# Worked Problems in Binder Design: A Stress-Response A/B Barrel Target

The target is a stress-response A/B barrel domain-containing protein from Paenibacillus; the sequence shown may be only one domain of it.

Target sequence: MVEHLVLFKLKETTTSDQRAEIVETLYTLASIEGIVEFSAGVNHSEEGKSNGFEVGMRIAFRDREALDAYLPSGQHQTTIGKIREHFADVIVLDYTH

The binder is a minibinder of 94 residues, and it serves as the first template.

Starting design: QIEEIELEIREIEFIDEEGREWILNIAAVRIKIGKNVRLRVFVTAKVRGKEIDEEELNERAEELFRELLEKYGEEEVLEKFEEEAKKLVKELAQ

The two are predicted to dock like this:
């Protein structure tokens, strides 16, 4: 199983309503083939270690081939394209277990 | 803001009456924002390994889901949608 973890830092102009819309939009990704588990949400950590990242997304793919098909997929590119204007930075971490 | 999100993912494999192999992936999302609850559905489909047009499928699936939600309610809508979605994707493949 391959875990695809993504953290989003949003522009300071992004409102809380827009942040909620971003999370809702990310859920459109969950119908992409090869996804076993999906979640996304607004960061509520109080540890002081978030470095300004406000939204997290976790995708569990059944295998590496599913991740590799997801990355260039039209649905992935279209979905990210709807919300990319709000991004200030993105961190990606992929690992297999 | 978003207080709760519930997600169900379904993968449905079937063979239609013409012997075509189908794979449907359905994501049903329940989102609670304040007092309001939104139910959304997202679908991808392949027939013989080829994707059905995502834009048309999603437009038709959303309309179908809304109709079934009104008719059957929140508790039954996903089960009814799974049954009717098979018919919808076969129509789009013609």
């Amino acid at each position: 199983m391959v875990e695809h973890l993504v953290l989003f830092k949003l522009k300071e102009t992004t409102t809380s309503d827009q942040r909620a819309e971003i999370v809702e939009t990310l859920y459109t990704l969950a119908s992409i083939e090869g996804i076993v588990e999906f979640s996304a949400g607004v960061n509520h950590s109080e540890e002081g270690k978030s470095n300004g990242f406000e939204v997290g997304m976790r995708i569990a793919f059944r295998d590496r081939e599913a991740l590799d098909a997801y990355l260039p997929s039209g649905q992935h590119q279209t979905t990210i394209g709807k919300i990319r204007e709000h991004f200030a930075d993105v961190i990606v971490l992929d690992y297999t277990h | 803001q978003i207080e709760e999100i519930e997600l169900e993912i379904r993968e449905i494999e079937f063979i239609d009456e013409e012997g075509r192999e189908w794979i449907l992936n359905i994501a049903a999302v329940r989102i609670k924002i304040g007092k309001n609850v939104r139910l959304r559905v997202f679908v991808t489909a392949k027939v013989r390994g080829k994707e059905i047009d995502e834009e048309e499928l999603n437009e038709r699936a959303e309309e179908l889901f809304r109709e079934l939600l009104e008719k059957y309610g929140e508790e039954e809508v996903l089960e009814k949608f799974e049954e009717e979605a098979k018919k919808l994707v076969k129509e789009l493949a013609q």

Three binder strands supply most of the interface. On strand 1, Ile5 and Leu7 lie against the target's helix residue Tyr27, and Leu7 also reaches the target's Ala30 and Phe38. On strand 2, Ala27 sits on the target's Ala30 and Ser31, Val29 on Tyr27, and Ile31 on Glu24. On strand 3, Arg38 and Arg40 form salt bridges with the target's Glu24, Phe42 packs on Tyr27 and Thr28, and Lys46 pairs with Glu33. At the edges, the binder's Ile2 covers the target's Ala20 and Val23, while Glu54, on a helix, meets Gln75. One blemish stands out: the binder's Glu11 lies near the target's Glu33, and both are negative.

All structures and binding effects here are computed, not measured, and any of them may be mistaken.

Each step tests one or more substitutions against the template, the best design so far.

## 1. Positions 7, 9 and 38

Does the set of valine in place of Leu7, phenylalanine in place of Ile9 and aspartate in place of Arg38 impair binding to the target?

Prediction: Yes, binding is badly impaired, and the template stays.

In the template, Leu7 packs on the target's Tyr27, Ala30 and Phe38, Ile9 lightly touches the strand beside them, and Arg38 pairs with Glu24. The variant's complex cannot be modelled with confidence, so its new contacts are unreadable. Aspartate would put a negative charge near Glu24, a likely contributor, but the three changes are not separated.

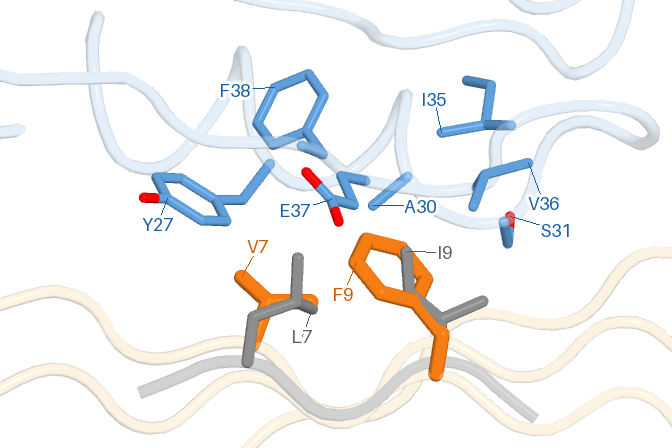
Valine in place of Leu7 and phenylalanine in place of Ile9, laid onto the earlier design's pose, with old side chains gray, new ones orange and target residues, including Tyr27, Ala30 and Phe38, blue. The close-ups each come from a single predicted structure, whose polar contacts are dashed; the discussion ignores those that don't recur across predictions.

## 2. Position 7

If we introduce glutamine in place of Leu7, should we expect the binder to improve?

Prediction: No, expect a decline. The template is kept.

Gln7 still packs on the target's Tyr27 and Phe38, and its side chain gains a hydrogen bond to the backbone of Phe38, but the contact with Ala30 is gone. A plausible reading is that a polar side chain pays a price in this largely nonpolar patch that one hydrogen bond does not repay.

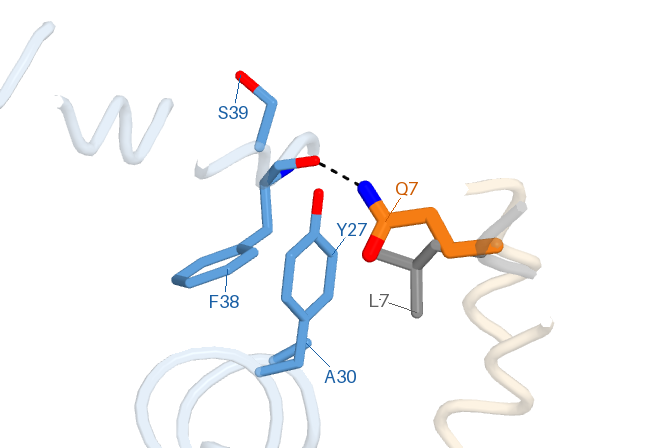
Glutamine in place of Leu7, near the target's Tyr27, Ala30, Phe38 and Ser39.

## 3. Positions 2, 9 and 31

With respect to the target, does the variant with histidine in place of Ile2, threonine in place of Ile9 and alanine in place of Ile31 bind more tightly than the template?

Prediction: No; binding is far weaker, and the template is unchanged.

Ile2 covers the target's Ala20 and Val23, Ile31 lies against Glu24, and Ile9 makes only light contact. No reliable pose emerges for the variant. All three substitutions give up nonpolar surface, which may be the shared fault, though the step cannot say which one matters most.

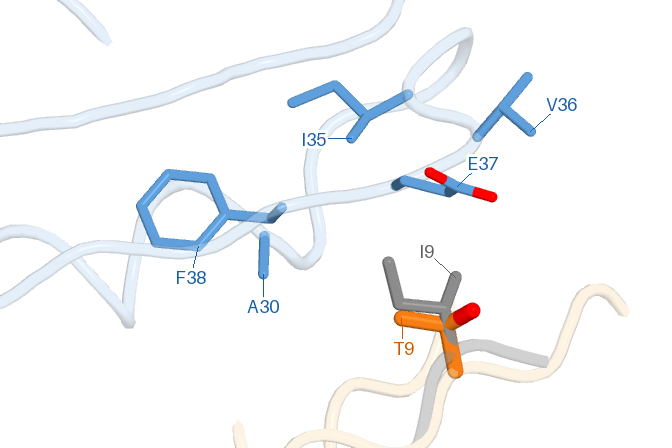
Threonine in place of Ile9, near the target's Ala30, Ile35, Val36, Glu37 and Phe38.

## 4. Position 7

Is isoleucine in place of Leu7 an upgrade?

Prediction: No, a large downgrade. Leu7 remains in the template.

Ile7 keeps its packing on the target's Tyr27 and Phe38 but loses Ala30. Leucine and isoleucine are equally greasy and nearly the same size, so the difference must lie in shape. The one lost contact hardly accounts for so large a drop.

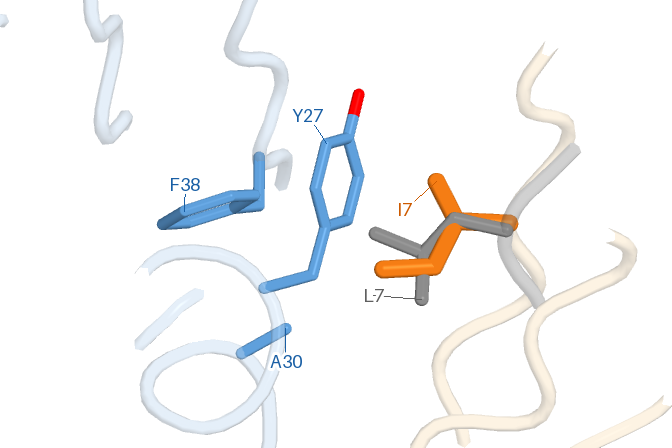
Isoleucine in place of Leu7, near the target's Tyr27, Ala30 and Phe38.

## 5. Positions 1, 25 and 44

For my report I need a short answer, if you would be so kind: what is the expected effect on binding of methionine in place of Gln1, tyrosine in place of Asn25 and tyrosine in place of Thr44?

Prediction: Expected to diminish binding severely. The template stands.

Gln1 has no steady contact to lose. Asn25 packs on the target's Glu33, and the side chain of Thr44 hydrogen-bonds to the backbone of Ser31. The new complex has no trustworthy pose. Two bulky tyrosines replacing small polar residues may crowd this region, but that is only an inference about the set.

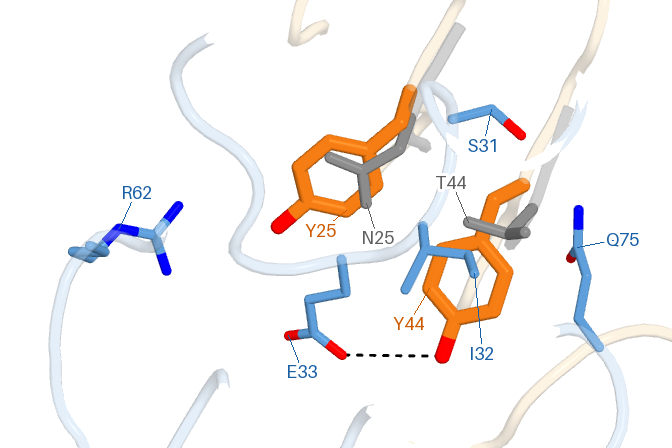
Tyrosine in place of Thr44 and tyrosine in place of Asn25, near the target's Ser31, Ile32, Glu33, Arg62 and Gln75.

## 6. Positions 23, 31 and 38

Does the set of glutamate in place of Ile23, glutamate in place of Ile31 and alanine in place of Arg38 impair binding?

Prediction: Yes, binding is strongly impaired; the template carries on as it was.

Ile31 and Arg38 both meet the target's Glu24, one by packing and the other by a salt bridge, while Ile23 brushes Glu33. The variant cannot be placed confidently. Charge offers a likely reason: the set adds two negative residues near target glutamates and removes a positive one.

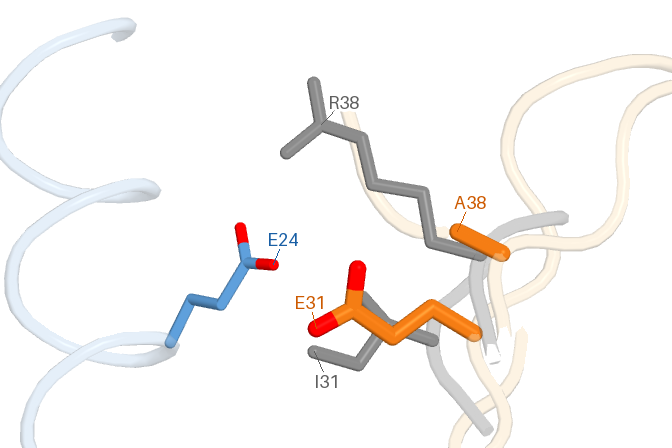
Alanine in place of Arg38 and glutamate in place of Ile31, laid onto the earlier design's pose near the target's Glu24.

## 7. Position 7

If we introduce alanine in place of Leu7, should we expect the binder to improve?

Prediction: Yes, improvement expected. Ala7 enters the template.

Ala7 touches only the target's Tyr27, giving up Ala30 and Phe38. Nearby, Ile2 now packs on Glu24, and Ile5 packs on Val23 and makes a backbone hydrogen bond to Tyr27. In exchange, Arg40 loses its salt bridge with Glu24 and Phe42 its packing on Tyr27. Perhaps a small nonpolar residue lets its neighbors settle closer, which the bulkier side chains tried here do not.

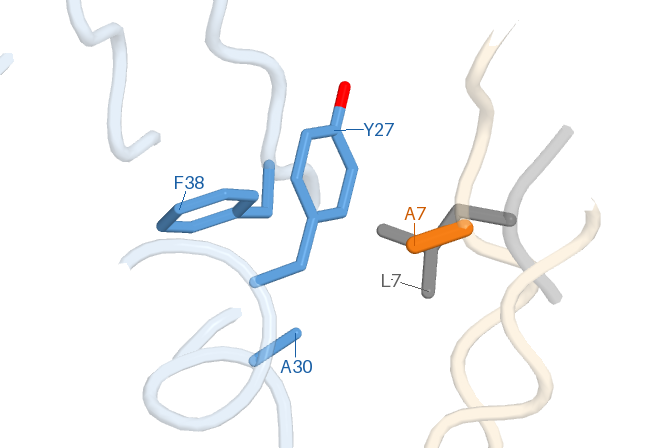
Alanine in place of Leu7, near the target's Tyr27, Ala30 and Phe38.

## 8. Position 42

With respect to the target, does the variant with leucine in place of Phe42 bind more tightly than the template?

Prediction: No; binding is much weaker, so Phe42 stays.

Phe42 packs on the target's Thr28 in the current template, and Leu42 does the same. The contacts therefore do not explain the loss, and it is best left as an open question.

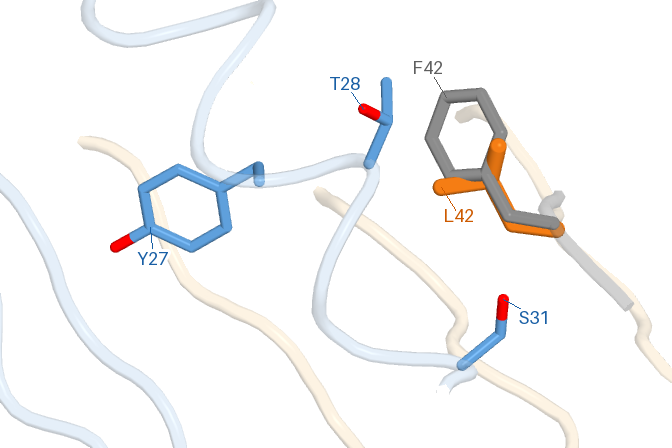
Leucine in place of Phe42, near the target's Tyr27, Thr28 and Ser31.

## 9. Position 27

Is lysine in place of Ala27 an upgrade?

Prediction: No, a steep downgrade. Ala27 is retained.

Ala27 packs on the target's Ala30 and Ser31. With lysine there, the modelled complex is no longer dependable. This is a lone substitution, so the effect belongs to it: a long, charged side chain probably does not suit a spot filled by a methyl group.

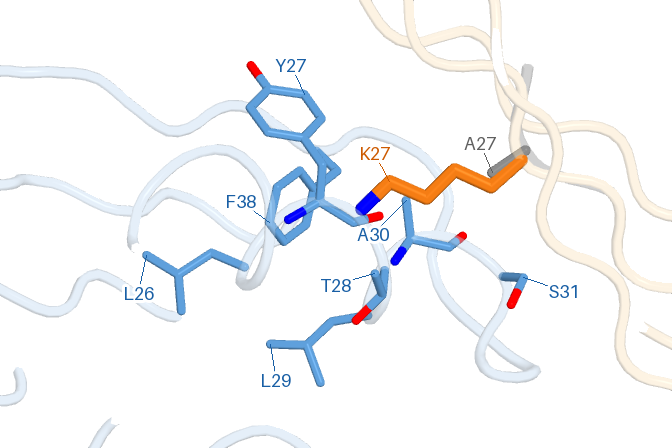
Lysine in place of Ala27, laid onto the earlier design's pose near the target's Tyr27, Ala30, Ser31 and Phe38.

## 10. Positions 3, 9 and 11

For my report I need a short answer, if you would be so kind: what is the expected effect on binding of aspartate in place of Glu3, leucine in place of Ile9 and arginine in place of Glu11?

Prediction: Expected to enhance binding. All three substitutions join the template.

Position 3 makes no steady contact before or after. Ile9 packs on the target's Ala30 and Glu37; Leu9 adds Ile35 and Val36. Glu11 sits near Glu33 while pairing with Arg62; Arg11 reverses this, pairing with Glu33 and lying near Arg62. Asn25 gains a hydrogen bond to Glu33, while Lys46 loses its salt bridge there. Wider nonpolar packing and the relieved clash with Glu33 may both help, but neither is isolated.

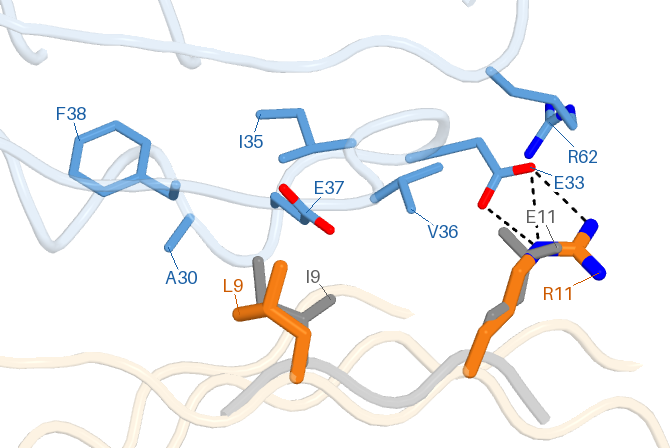
Leucine in place of Ile9 and arginine in place of Glu11, near the target's Ala30, Glu33, Ile35, Val36, Glu37 and Arg62.

## 11. Positions 42, 44 and 54

Does the set of tyrosine in place of Phe42, asparagine in place of Thr44 and leucine in place of Glu54 impair binding?

Prediction: No, it improves binding, and the template takes up all three.

Tyr42 packs on the target's Tyr27 and Thr28, as Phe42 does. Asn44 still packs on Ser31 but trades its hydrogen bond to that residue's backbone for one to Gln75. Leu54 packs on Gln75, as Glu54 does. The new link to Gln75 is the clearest change, though the gain belongs to the set.

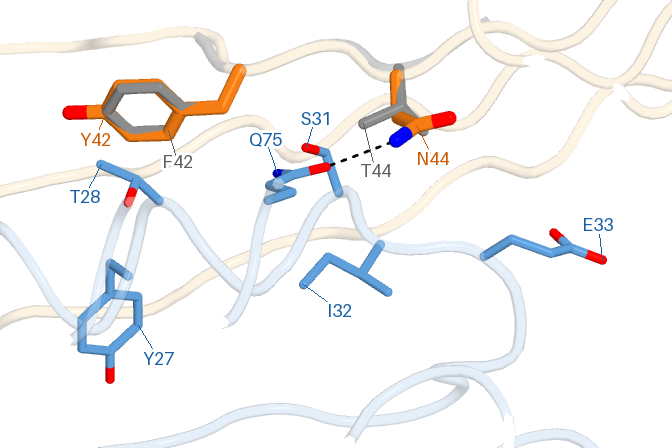
Asparagine in place of Thr44 and tyrosine in place of Phe42, near the target's Tyr27, Thr28, Ser31, Glu33 and Gln75.

## 12. Positions 7, 9 and 54

If we introduce leucine in place of Ala7, phenylalanine in place of Leu9 and glutamine in place of Leu54, should we expect the binder to improve?

Prediction: No, expect a sharp decline. The template holds.

Leu7 swaps the target's Tyr27 for Ala30 and Phe38, Phe9 merely grazes what Leu9 packs against, and Gln54 loses Gln75. Ile2 and Ile5 also lose contacts with the target's helix, including the backbone hydrogen bond from Ile5 to Tyr27. Added bulk at positions 7 and 9 is a plausible cause, but the blame cannot be divided.

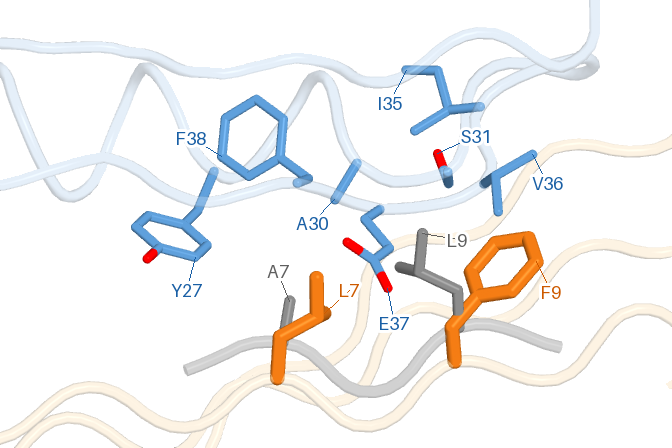
Phenylalanine in place of Leu9 and leucine in place of Ala7, near the target's Tyr27, Ala30, Ile35, Val36 and Phe38.

## 13. Positions 6, 27 and 46

With respect to the target, does the variant with serine in place of Glu6, leucine in place of Ala27 and arginine in place of Lys46 bind more tightly than the template?

Prediction: No; binding is far weaker, and nothing is carried forward.

Glu6 and Lys46 only skim the target's Tyr27 and Glu33, whereas Ala27 packs firmly on Ala30 and Ser31. The variant yields no reliable pose. Leucine's extra size at position 27 is the likeliest problem, though untested on its own.

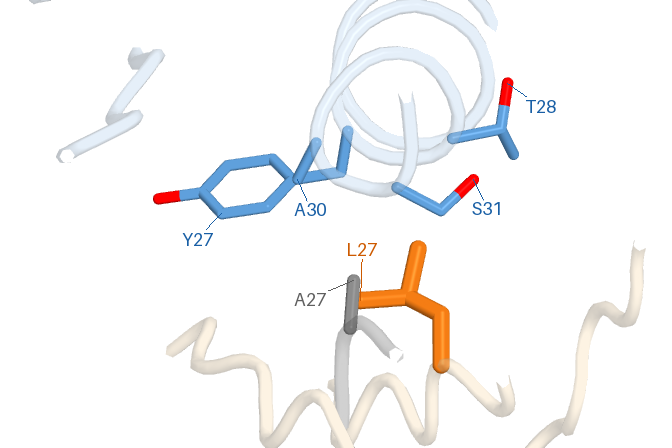
Leucine in place of Ala27, near the target's Tyr27, Thr28, Ala30 and Ser31.

## 14. Position 42

Is threonine in place of Tyr42 an upgrade?

Prediction: No, more of a sidegrade. The template keeps Tyr42.

Tyr42 packs on the target's Tyr27 and Thr28. Thr42 loses Tyr27 but still packs on Thr28, and its side chain forms hydrogen bonds to the backbone of Thr28 and to Ser31. The new polar contacts may roughly offset the lost aromatic packing.

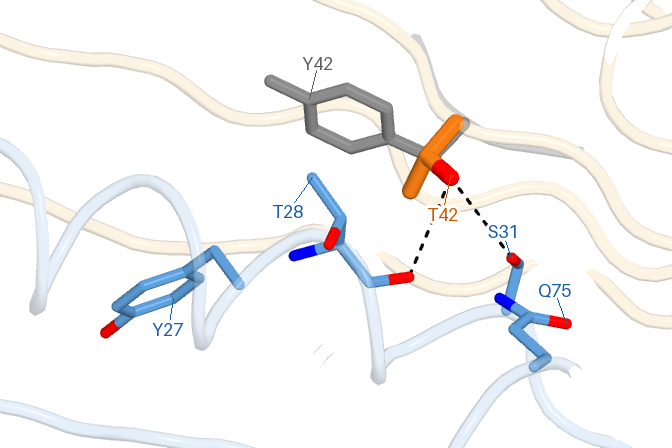
Threonine in place of Tyr42, near the target's Tyr27, Thr28, Ser31 and Gln75.

## 15. Positions 6, 11 and 27

For my report I need a short answer, if you would be so kind: what is the expected effect on binding of glutamine in place of Glu6, leucine in place of Arg11 and threonine in place of Ala27?

Prediction: Expected to diminish binding greatly; the template is untouched.

Arg11 pairs with the target's Glu33, and Ala27 packs on Ala30 and Ser31; Glu6 has little contact. No dependable pose is found for the variant. Leucine cannot replace the salt bridge, which may account for part of the loss.

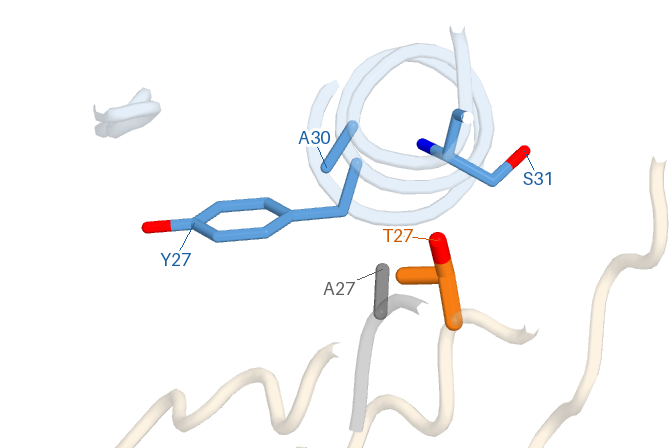
Threonine in place of Ala27, near the target's Tyr27, Ala30 and Ser31.

## 16. Positions 2, 5 and 51

Does the set of tyrosine in place of Ile2, phenylalanine in place of Ile5 and phenylalanine in place of Glu51 impair binding?

Prediction: Yes, binding is impaired, and the template remains.

Tyr2 leaves the target's Ala20 and Glu24 for His44. Phe5 keeps its predecessor's contacts, and position 51 has none either way. Arg40 even regains a salt bridge with Glu24. The displaced contact at position 2 is the most visible loss, but the set does not prove it decisive.

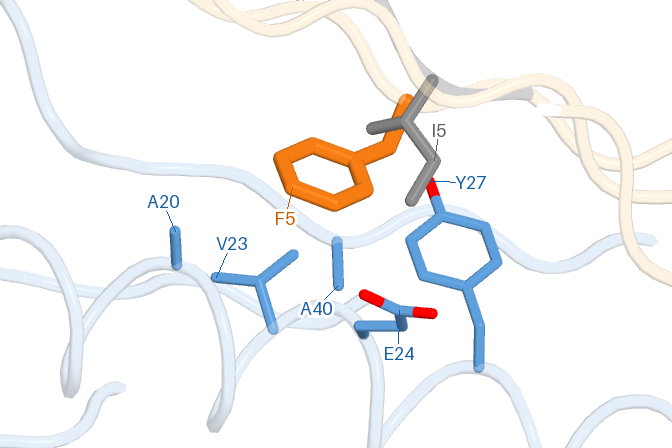
Phenylalanine in place of Ile5, near the target's Ala20, Val23, Glu24, Tyr27 and Ala40.

## 17. Positions 9, 25 and 42

If we introduce isoleucine in place of Leu9, glutamine in place of Asn25 and phenylalanine in place of Tyr42, should we expect the binder to improve?

Prediction: No, expect a severe decline. The template is not altered.

Ile9 loses the target's Ile35 and Val36, and Phe42 loses Tyr27. Gln25 swaps its hydrogen bond to Glu33 for side-chain bonds to the backbone of Ala30, Ile32 and Ile35. Reduced nonpolar packing may outweigh those added bonds, but the changes are not separated.

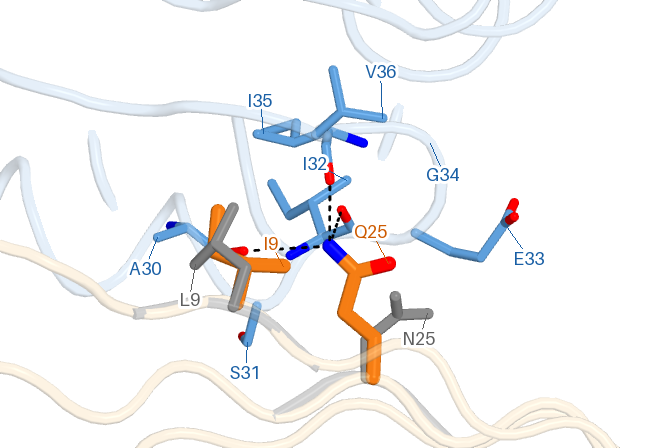
Isoleucine in place of Leu9 and glutamine in place of Asn25, near the target's Ala30, Ser31, Glu33, Ile35 and Val36.

## The final design

The best design is the template from step 11, predicted to be far better than the starting one. It carries Asp3, Ala7, Leu9, Arg11, Tyr42, Asn44 and Leu54.

Final design: QIDEIEAELRRIEFIDEEGREWILNIAAVRIKIGKNVRLRVYVNAKVRGKEIDLEELNERAEELFRELLEKYGEEEVLEKFEEEAKKLVKELAQ

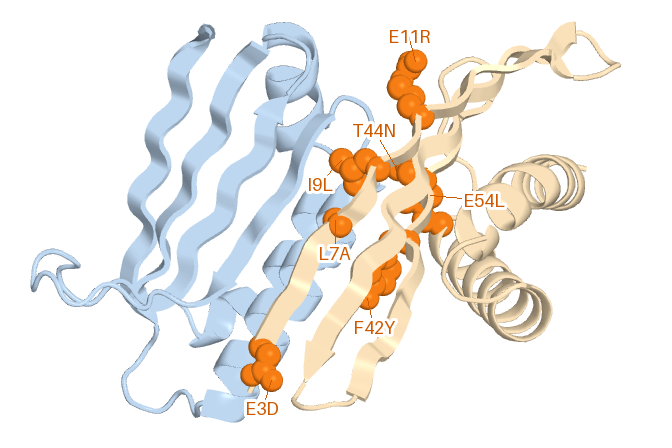
The whole final complex, with the target pale blue, the binder pale orange and the side chains that differ from the start shown as orange spheres.

## What this target wants from a binder

The predictions favor a nonpolar strand 1 with carefully chosen sizes. Position 7 gives the firmest lesson: alanine beats leucine, while glutamine and isoleucine fall below leucine, each tested alone. Leucine at position 9 reaches the target's Ala30, Ile35 and Val36, and isoleucine at positions 2 and 5 suits the helix around Val23 and Tyr27; support for these three comes only from combined substitutions.

Position 27 appears to need alanine. Lysine fails there alone, and leucine and threonine appear only in sets that fail. Position 42 is harder to read: tyrosine and threonine look equivalent, yet leucine does badly in place of phenylalanine.

Charge should complement the target. Arginine at position 38 answers Glu24, and arginine at position 11 answers Glu33, so negative residues near either are best avoided. Ile31 also seems worth keeping beside Glu24. At the polar edge, Asn25 can bond to Glu33 and Asn44 to Gln75, with Leu54 packing alongside; tyrosine at 25 or 44 appears only in a failing set. These charge and edge preferences rest on grouped changes, so they are sensible starting points rather than settled rules.